# Reading the interface between a nanobody and a Clostridium DUF3284 protein

The target is a DUF3284 domain-containing protein from Clostridium. The site combines a helical surface bearing hydrophobic and basic side chains with neighbouring strands and loops.

Target sequence: MKASASLNYKVEEVFKVFIKAAKRDFKDFDKEDPIGCKIVKKIYSGSRPMECTVEITDYEENAKYEITTTYGDVSCKSTYSFIQKSDGITLINFEEDQGTKGLFSSGTLWLQRIMAKKQFKIRFNGLIEELSNQLKTYTDNVKKSTKESEEIQDN

The binder is a nanobody, a single antibody domain whose framework supports three variable loops, CDR1 to CDR3.

Starting nanobody sequence: DVQLVESGGGLVQPGGSLRLSCAASGFTSNNYFMGWFRQAPGKEREFIGAIDWDTGDTYYAVSEKGRFTISRDNSKNTLYLQMNSLRPEDTAVYYCAAVLFDPNSPYPIPPIYWGQGTLVTVSS

Co-folded model of the target and the binder:
Amino acid sequence: MKASASLNYKVEEVFKVFIKAAKRDFKDFDKEDPIGCKIVKKIYSGSRPMECTVEITDYEENAKYEITTTYGDVSCKSTYSFIQKSDGITLINFEEDQGTKGLFSSGTLWLQRIMAKKQFKIRFNGLIEELSNQLKTYTDNVKKSTKESEEIQDN
Amino acid sequence: DVQLVESGGGLVQPGGSLRLSCAASGFTSNNYFMGWFRQAPGKEREFIGAIDWDTGDTYYAVSEKGRFTISRDNSKNTLYLQMNSLRPEDTAVYYCAAVLFDPNSPYPIPPIYWGQGTLVTVSS
């Protein structure tokens, strides 16, 4: 599954704001060596606990962020790439590869596969909307701080 | 907590009809799917069909199209499965299931919630 969106911001700004949000769940996030950072969570499917592992499996500053999610026998790779298209415009590509094991489809994966397809688009659109809002707030705060500094100096 | 409780199972003759119910509670929004699965002895669970609770769109497994109908009553938070022209091979435990949307989830495949199941036996 693949999706793309363009944002009217520099790639450094987009990546900085993106990573600030993405790393919140990784207590041991090391910006100099983020690959291998992981979260292990227990989640319930009905009354049965299962482990979910989310690991950063690839990282390139201003260019790439990849996580691999493992849940039971399912392994899914989520890859974000960031490309500066022109001055002040960033293309974000999102690719998610949901590996299939066994049947290919046990009966239990059928509904989850339908939901994963719907969730993929919703997750990406929600990410882009939230990222746009955070980028606007970041830019507005920089302008406000600069203007306040100039006003103080005009006395 | 999400809770799903199936009812309406029982013994029915071939060619008969049966309506299953799944009472749902613990949801905080309409952003979820609910659906029906079944499991015959010694087999894996098999998808029957589902409904998107937000849009009302329905999805059916190809093999069950035409005999089984999924419907809902929003006022009772209840999912239904109408089964017609039942055959002995429809004998199984029938499960209600739900999958919630989480647009901020770090996992691409959301967990699924299950009811306890209700037995349907189709036999002469």

Numbering runs sequentially along each chain and follows no antibody scheme. The effect of each change is inferred from predicted structures, so structures and outcomes alike are computed, not measured. Each variant is made from, and compared with, the best design so far, called the parent.

## CDR1 and CDR3 around the helical surface

Glycine in place of Phe33, in CDR1, leaves predicted affinity about the same. The phenylalanine ring rests against the target's helical residues Leu111, Ile114, Met115 and Lys118, whereas glycine only grazes Leu111 and Met115. Removing so much hydrophobic surface would usually be costly, and the contacts do not explain why it is tolerated. The parent keeps Phe33.

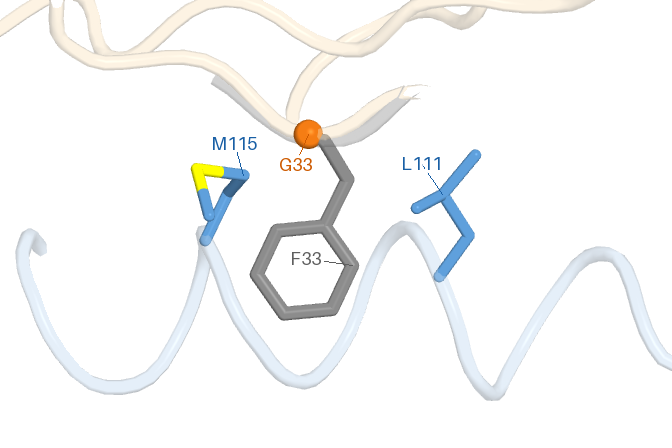
Glycine (orange) in place of Phe33 (gray), with the old binder laid onto the new pose and target residues Leu111 and Met115 in blue. Throughout, dashed lines are the polar contacts of just the one model drawn; the discussion ignores those that don't recur across predictions.

Lysine in place of Pro111, in CDR3, is predicted to boost binding. Proline only brushes the target's Tyr44 and Gln112, and lysine has no stable partner, but the nanobody shifts its position. In CDR2, Asp54 gains a salt bridge to target Lys118 and Asp52 settles against the same residue, while binder Phe33 loses target Leu111 and Ile114. Since proline restricts the backbone, the benefit may come from letting the loop rearrange. This variant becomes the parent.

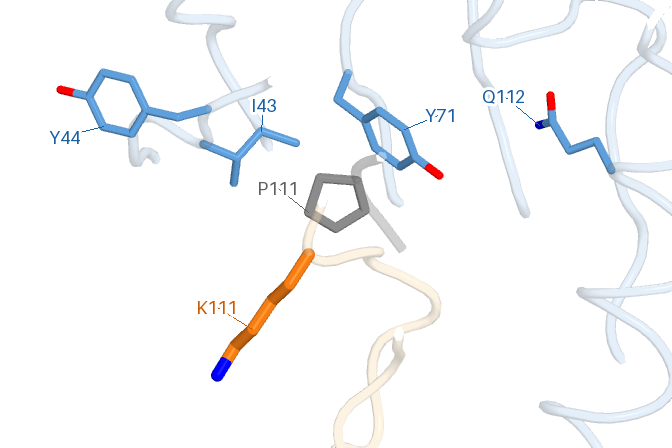
Lysine in place of Pro111, shown with target Ile43, Tyr44, Tyr71 and Gln112.

With serine in place of the adjacent Pro110, predicted binding is essentially unchanged. Proline lies against target Tyr71, while serine hydrogen-bonds to Tyr71 and Gln112. The binder moves again, its Phe33 regaining target Leu111 and Ile114 as its Val99 loses target Phe104. Gains and losses may cancel, particularly as new hydrogen bonds often just replace bonds to water. Pro110 stays.

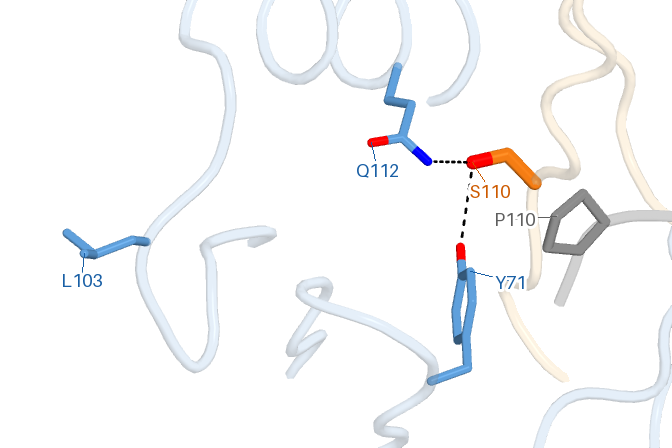
Serine in place of Pro110, shown with target Tyr71, Leu103 and Gln112.

A variant with serine in place of Phe101, in CDR3, is predicted to bind worse. Either side chain touches target Gln119, but elsewhere binder Ser105 loses its backbone hydrogen bond to target Arg123, and binder Ile112 leaves target Ser45. The large ring may therefore help brace the loop, and the parent retains it.

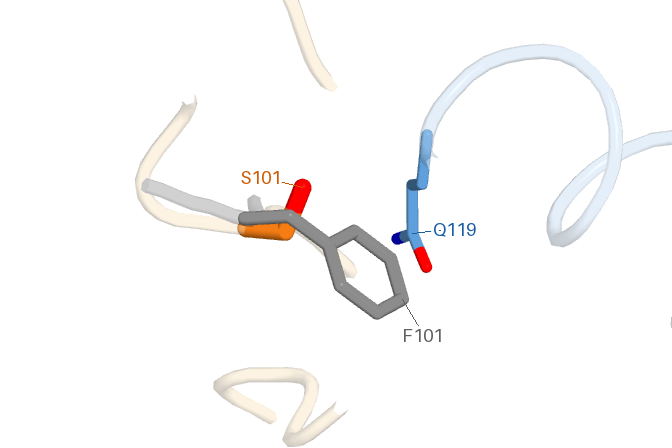
Serine in place of Phe101, shown with target Gln119.

Predicted affinity falls with arginine in place of Asn31, in CDR1. The compact asparagine sits against target Ile122, whereas arginine finds no lasting contact. A long, positive side chain plausibly fits poorly beside a helix that already carries Lys118 and Arg123. The substitution is dropped.

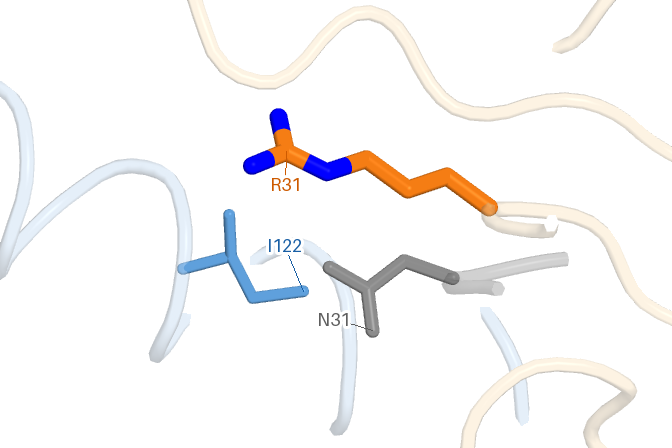
Arginine in place of Asn31, shown with target Ile122.

## CDR3 between the helix and the strands

Aspartate in place of Pro103, together with alanine in place of Ser105, is predicted to diminish binding greatly. In the parent, Pro103 skims the target's Ile122, Arg123 and Gly126, and Ser105 makes a backbone hydrogen bond to Arg123. The variant cannot be placed reliably on the target, so its contacts are unknown. Alanine can still make backbone bonds, which suggests altered loop shape, but neither substitution can be blamed alone. Both are discarded.

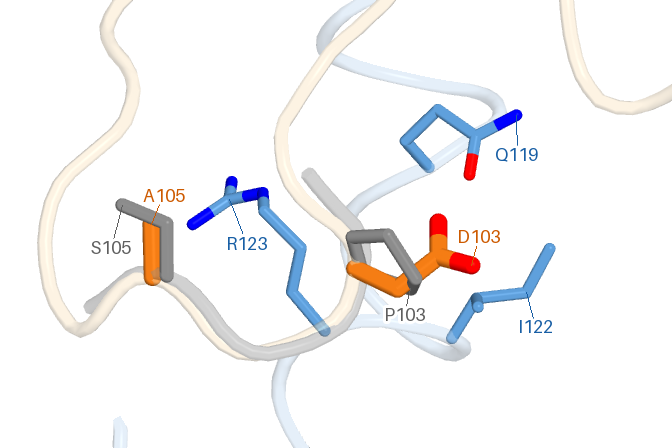
Aspartate in place of Pro103 and alanine in place of Ser105, shown with target Gln119, Ile122 and Arg123.

With arginine in place of Pro108 and tyrosine in place of Ile112, predicted affinity falls steeply. The parent's Pro108 nestles among target Thr69, Cys76, Glu96 and Arg123 and makes a backbone hydrogen bond to Tyr71. Its Ile112 meets target Ser45, Leu103 and Phe104. No trustworthy arrangement emerges for the variant. Both replacements are bulkier and could crowd their sites, though this pairing cannot separate their effects. Neither is kept.

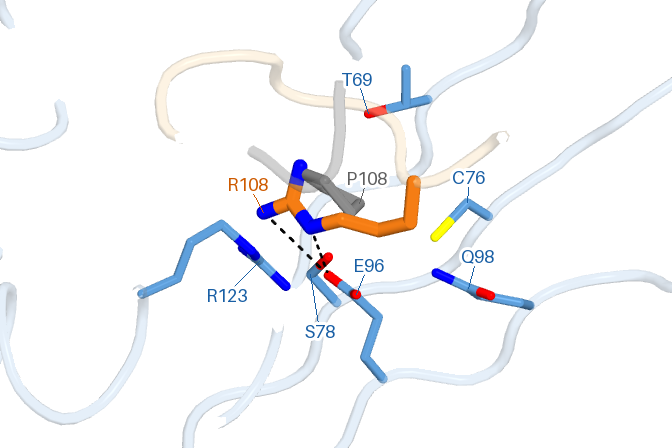
Arginine in place of Pro108, shown with target Thr69, Cys76, Ser78, Glu96, Gln98 and Arg123.

Arginine in place of Tyr107 gives a variant predicted to bind far worse. Tyrosine hydrogen-bonds to target Asp25 and lays its ring against Ile39, Val54 and Ile67 on the target's strands. With arginine, the binding position becomes uncertain. Although arginine could in principle pair with Asp25, its charge probably suits those hydrophobic neighbours poorly. Tyr107 remains.

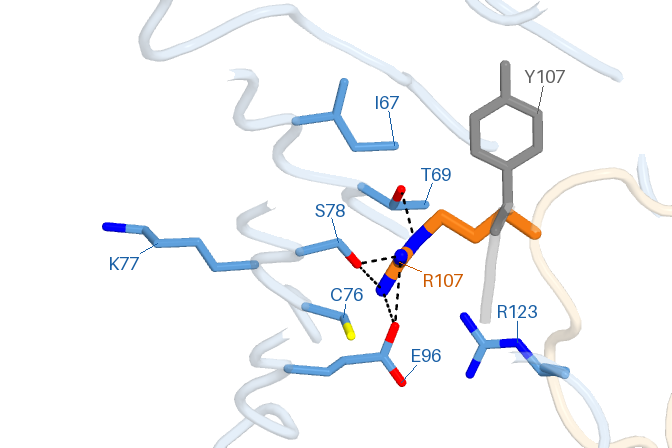
Arginine in place of Tyr107, shown with target residues including Ile67, Thr69, Glu96 and Arg123.

Phenylalanine in place of Ile109 gives a variant predicted to bind better. Isoleucine touches target Ile43, Cys52 and Thr69, and phenylalanine touches Ile43, Thr69 and Tyr71. Binder Phe101 also gains contact with the target's Met115, Lys118 and Ile122, although framework Trp114 loses a hydrogen bond to target Ser45. The broader hydrophobic side chain may seat CDR3 more snugly between strands and helix. Phe109 joins Lys111 in the parent.

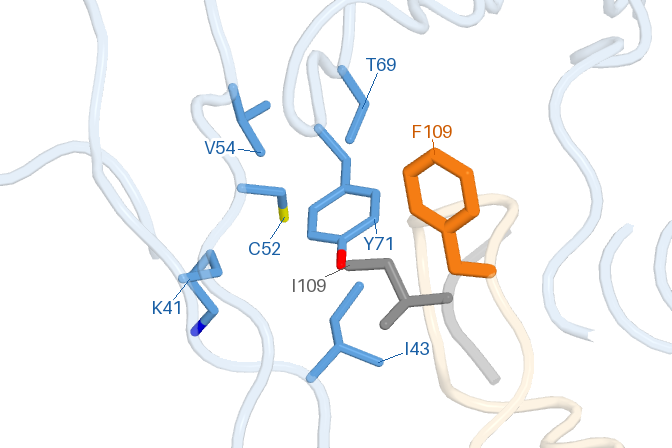
Phenylalanine in place of Ile109, shown with target Lys41, Ile43, Cys52, Val54, Thr69 and Tyr71.

Phenylalanine in place of Tyr107 is predicted to diminish binding. In this parent, tyrosine hydrogen-bonds to target Asp25, rests against Lys41, Val54 and Ile67, and makes a backbone hydrogen bond to Arg123. Phenylalanine, which lacks only the hydroxyl, instead meets target Ile43 and Thr69, and binder Phe109 loses those same partners. The hydroxyl appears to be a useful anchor, and the parent is unchanged.

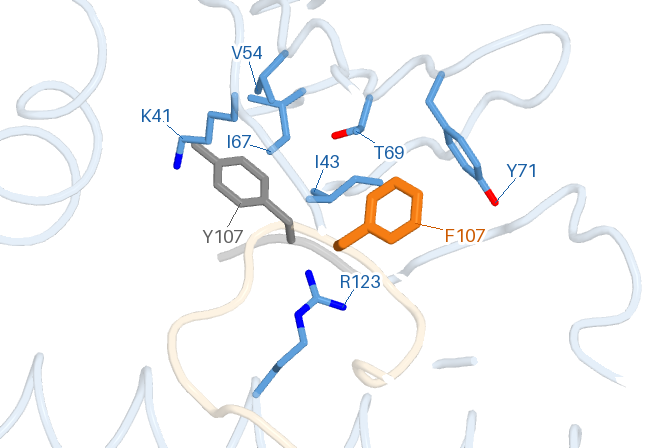
Phenylalanine in place of Tyr107, shown with target residues including Lys41, Ile43, Val54, Ile67 and Thr69.

For arginine in place of Pro108, now on its own, predicted affinity falls sharply. Proline fits against target Thr69 and Cys76, while the variant has no dependable placement. Arginine is thus enough to cause a large predicted loss without any change at binder position 112, perhaps because the loop needs a compact, rigid residue here. Pro108 stays.

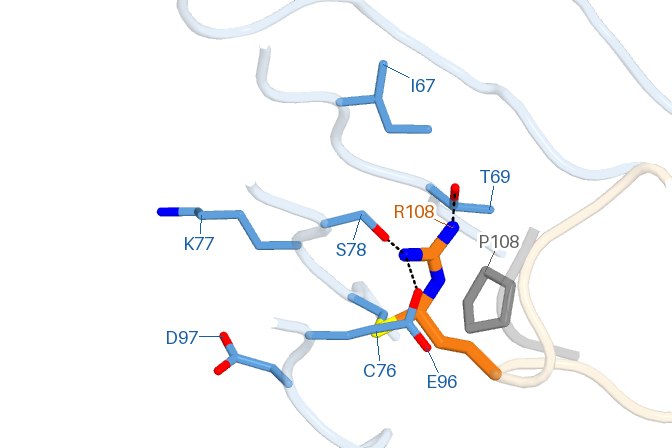
Arginine in place of Pro108, shown with target residues including Ile67, Thr69, Cys76 and Glu96.

## Loop positions outside the contact surface

With phenylalanine in place of Ser29, in CDR1, and glutamate in place of Leu100, in CDR3, predicted affinity rises. Neither position holds a consistent contact with the target, before or after. Further along CDR3, however, Pro108 gains a backbone hydrogen bond to target Gln119, and Pro110 comes against target Thr100 and Gln119. An indirect effect on loop shape is plausible, though the credit cannot be assigned to either substitution. Both pass into the parent.

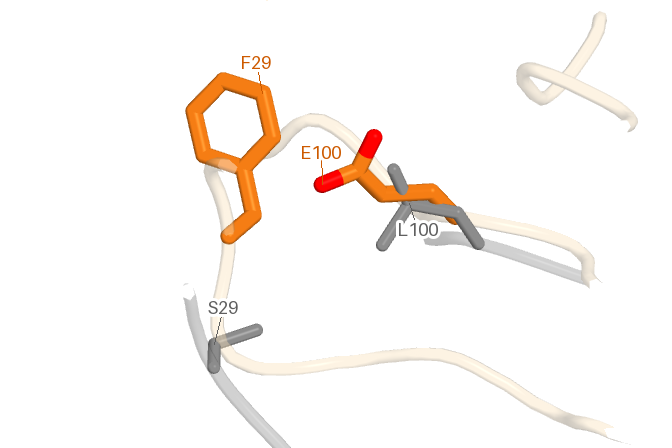
Phenylalanine in place of Ser29 and glutamate in place of Leu100, with no target residue near enough to be drawn.

## The prolines and tyrosine on the CDR3 contact face

Phenylalanine in place of Pro110 is predicted to diminish binding. The ring meets target Tyr71 and Met115 instead of proline's partners, Thr100 and Gln119, and the nanobody shifts. Binder Asn31 loses target Ile122, and framework Phe47 loses target Thr108 and Leu111, despite new contacts for binder Phe33 and Phe37. Because serine is tolerated here in an earlier parent, added bulk is a likelier cause than the loss of proline itself. Pro110 is retained.

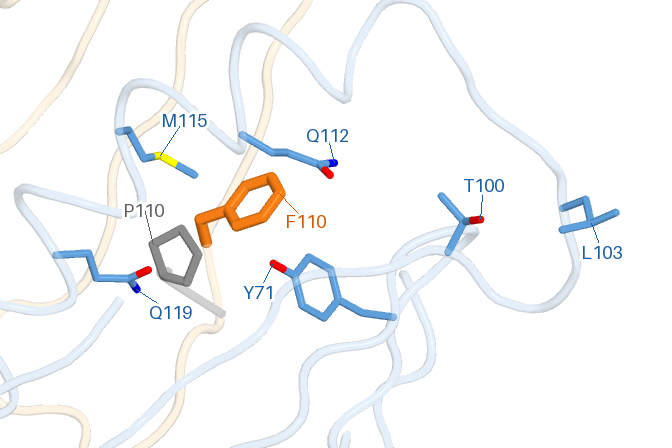
Phenylalanine in place of Pro110, shown with target Tyr71, Thr100, Leu103, Gln112, Met115 and Gln119.

With phenylalanine in place of Tyr107 in the updated parent, the nanobody is again predicted to bind worse. This time the ring stays against target Lys41, Val54 and Ile67, and the backbone bond to Arg123 survives. The hydrogen bond to target Asp25 disappears, as does the contact between binder Pro110 and target Thr100. Both phenylalanine variants lack the Asp25 bond, which strengthens the inference that the hydroxyl matters. Tyrosine is kept.

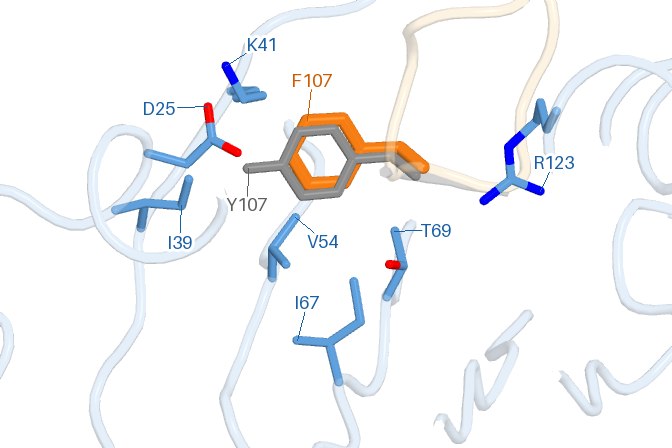
Phenylalanine in place of Tyr107, shown with target residues including Asp25, Lys41, Val54, Ile67 and Arg123.

Arginine in place of Pro108, made in this same parent, is predicted to diminish binding severely. Proline here contacts target Thr69, Cys76 and Glu96 and has its backbone bond to Gln119, whereas the variant cannot be positioned with confidence. Any attraction to the acidic Glu96 seemingly fails to offset the added bulk or lost rigidity. The substitution is set aside.

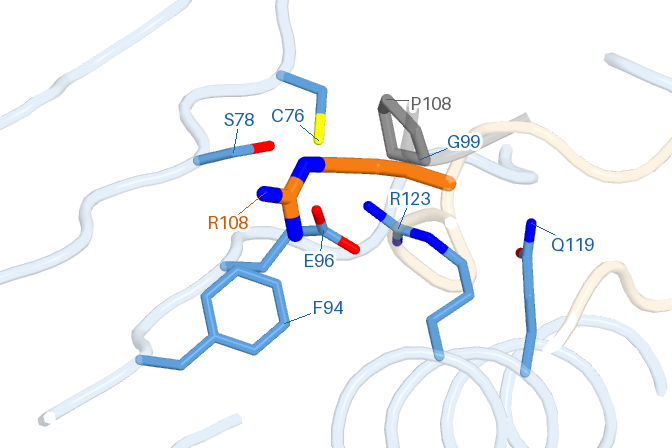
Arginine in place of Pro108, with the variant laid onto the parent's pose and shown with target residues including Cys76, Glu96, Gln119 and Arg123.

## The interface as a whole

The best design carries Phe29, Glu100, Phe109 and Lys111. It is predicted to bind far better than the starting nanobody, and its interface is modelled with moderate confidence.

Final nanobody sequence: DVQLVESGGGLVQPGGSLRLSCAASGFTFNNYFMGWFRQAPGKEREFIGAIDWDTGDTYYAVSEKGRFTISRDNSKNTLYLQMNSLRPEDTAVYYCAAVEFDPNSPYPFPKIYWGQGTLVTVSS

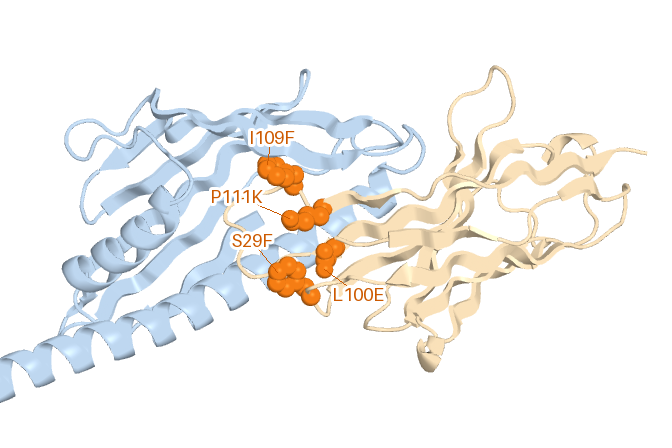
The final complex, with the target in pale blue, the binder in pale orange and the side chains that differ from the start as orange spheres.

The predictions favor a binder whose CDR3 links the target's strands to its helix. Binder position 107 does best as tyrosine, with a ring for target Lys41, Val54 and Ile67 and a hydroxyl for Asp25. Compact proline suits position 108, against target Thr69, Cys76 and Glu96. Phenylalanine is favored at 109, beside target Ile43 and Thr69, and at 101, along the helix from Met115 to Ile122. Backbone hydrogen bonds tie binder residues 105 to 107 to target Arg123.

Around this core, binder Phe47 and Tyr59 cover target Trp110 and Leu111, and binder Asp52 pairs with target Lys118, although no variant tests these positions. Residues without direct contacts also count: the predictions prefer lysine to proline at 111, and favor Phe29 and Glu100 as a pair.

They argue against arginine at binder positions 31, 107 or 108, removing the Tyr107 hydroxyl, shrinking Phe101 to serine, placing a bulky ring at 110, and combining Asp103 with Ala105.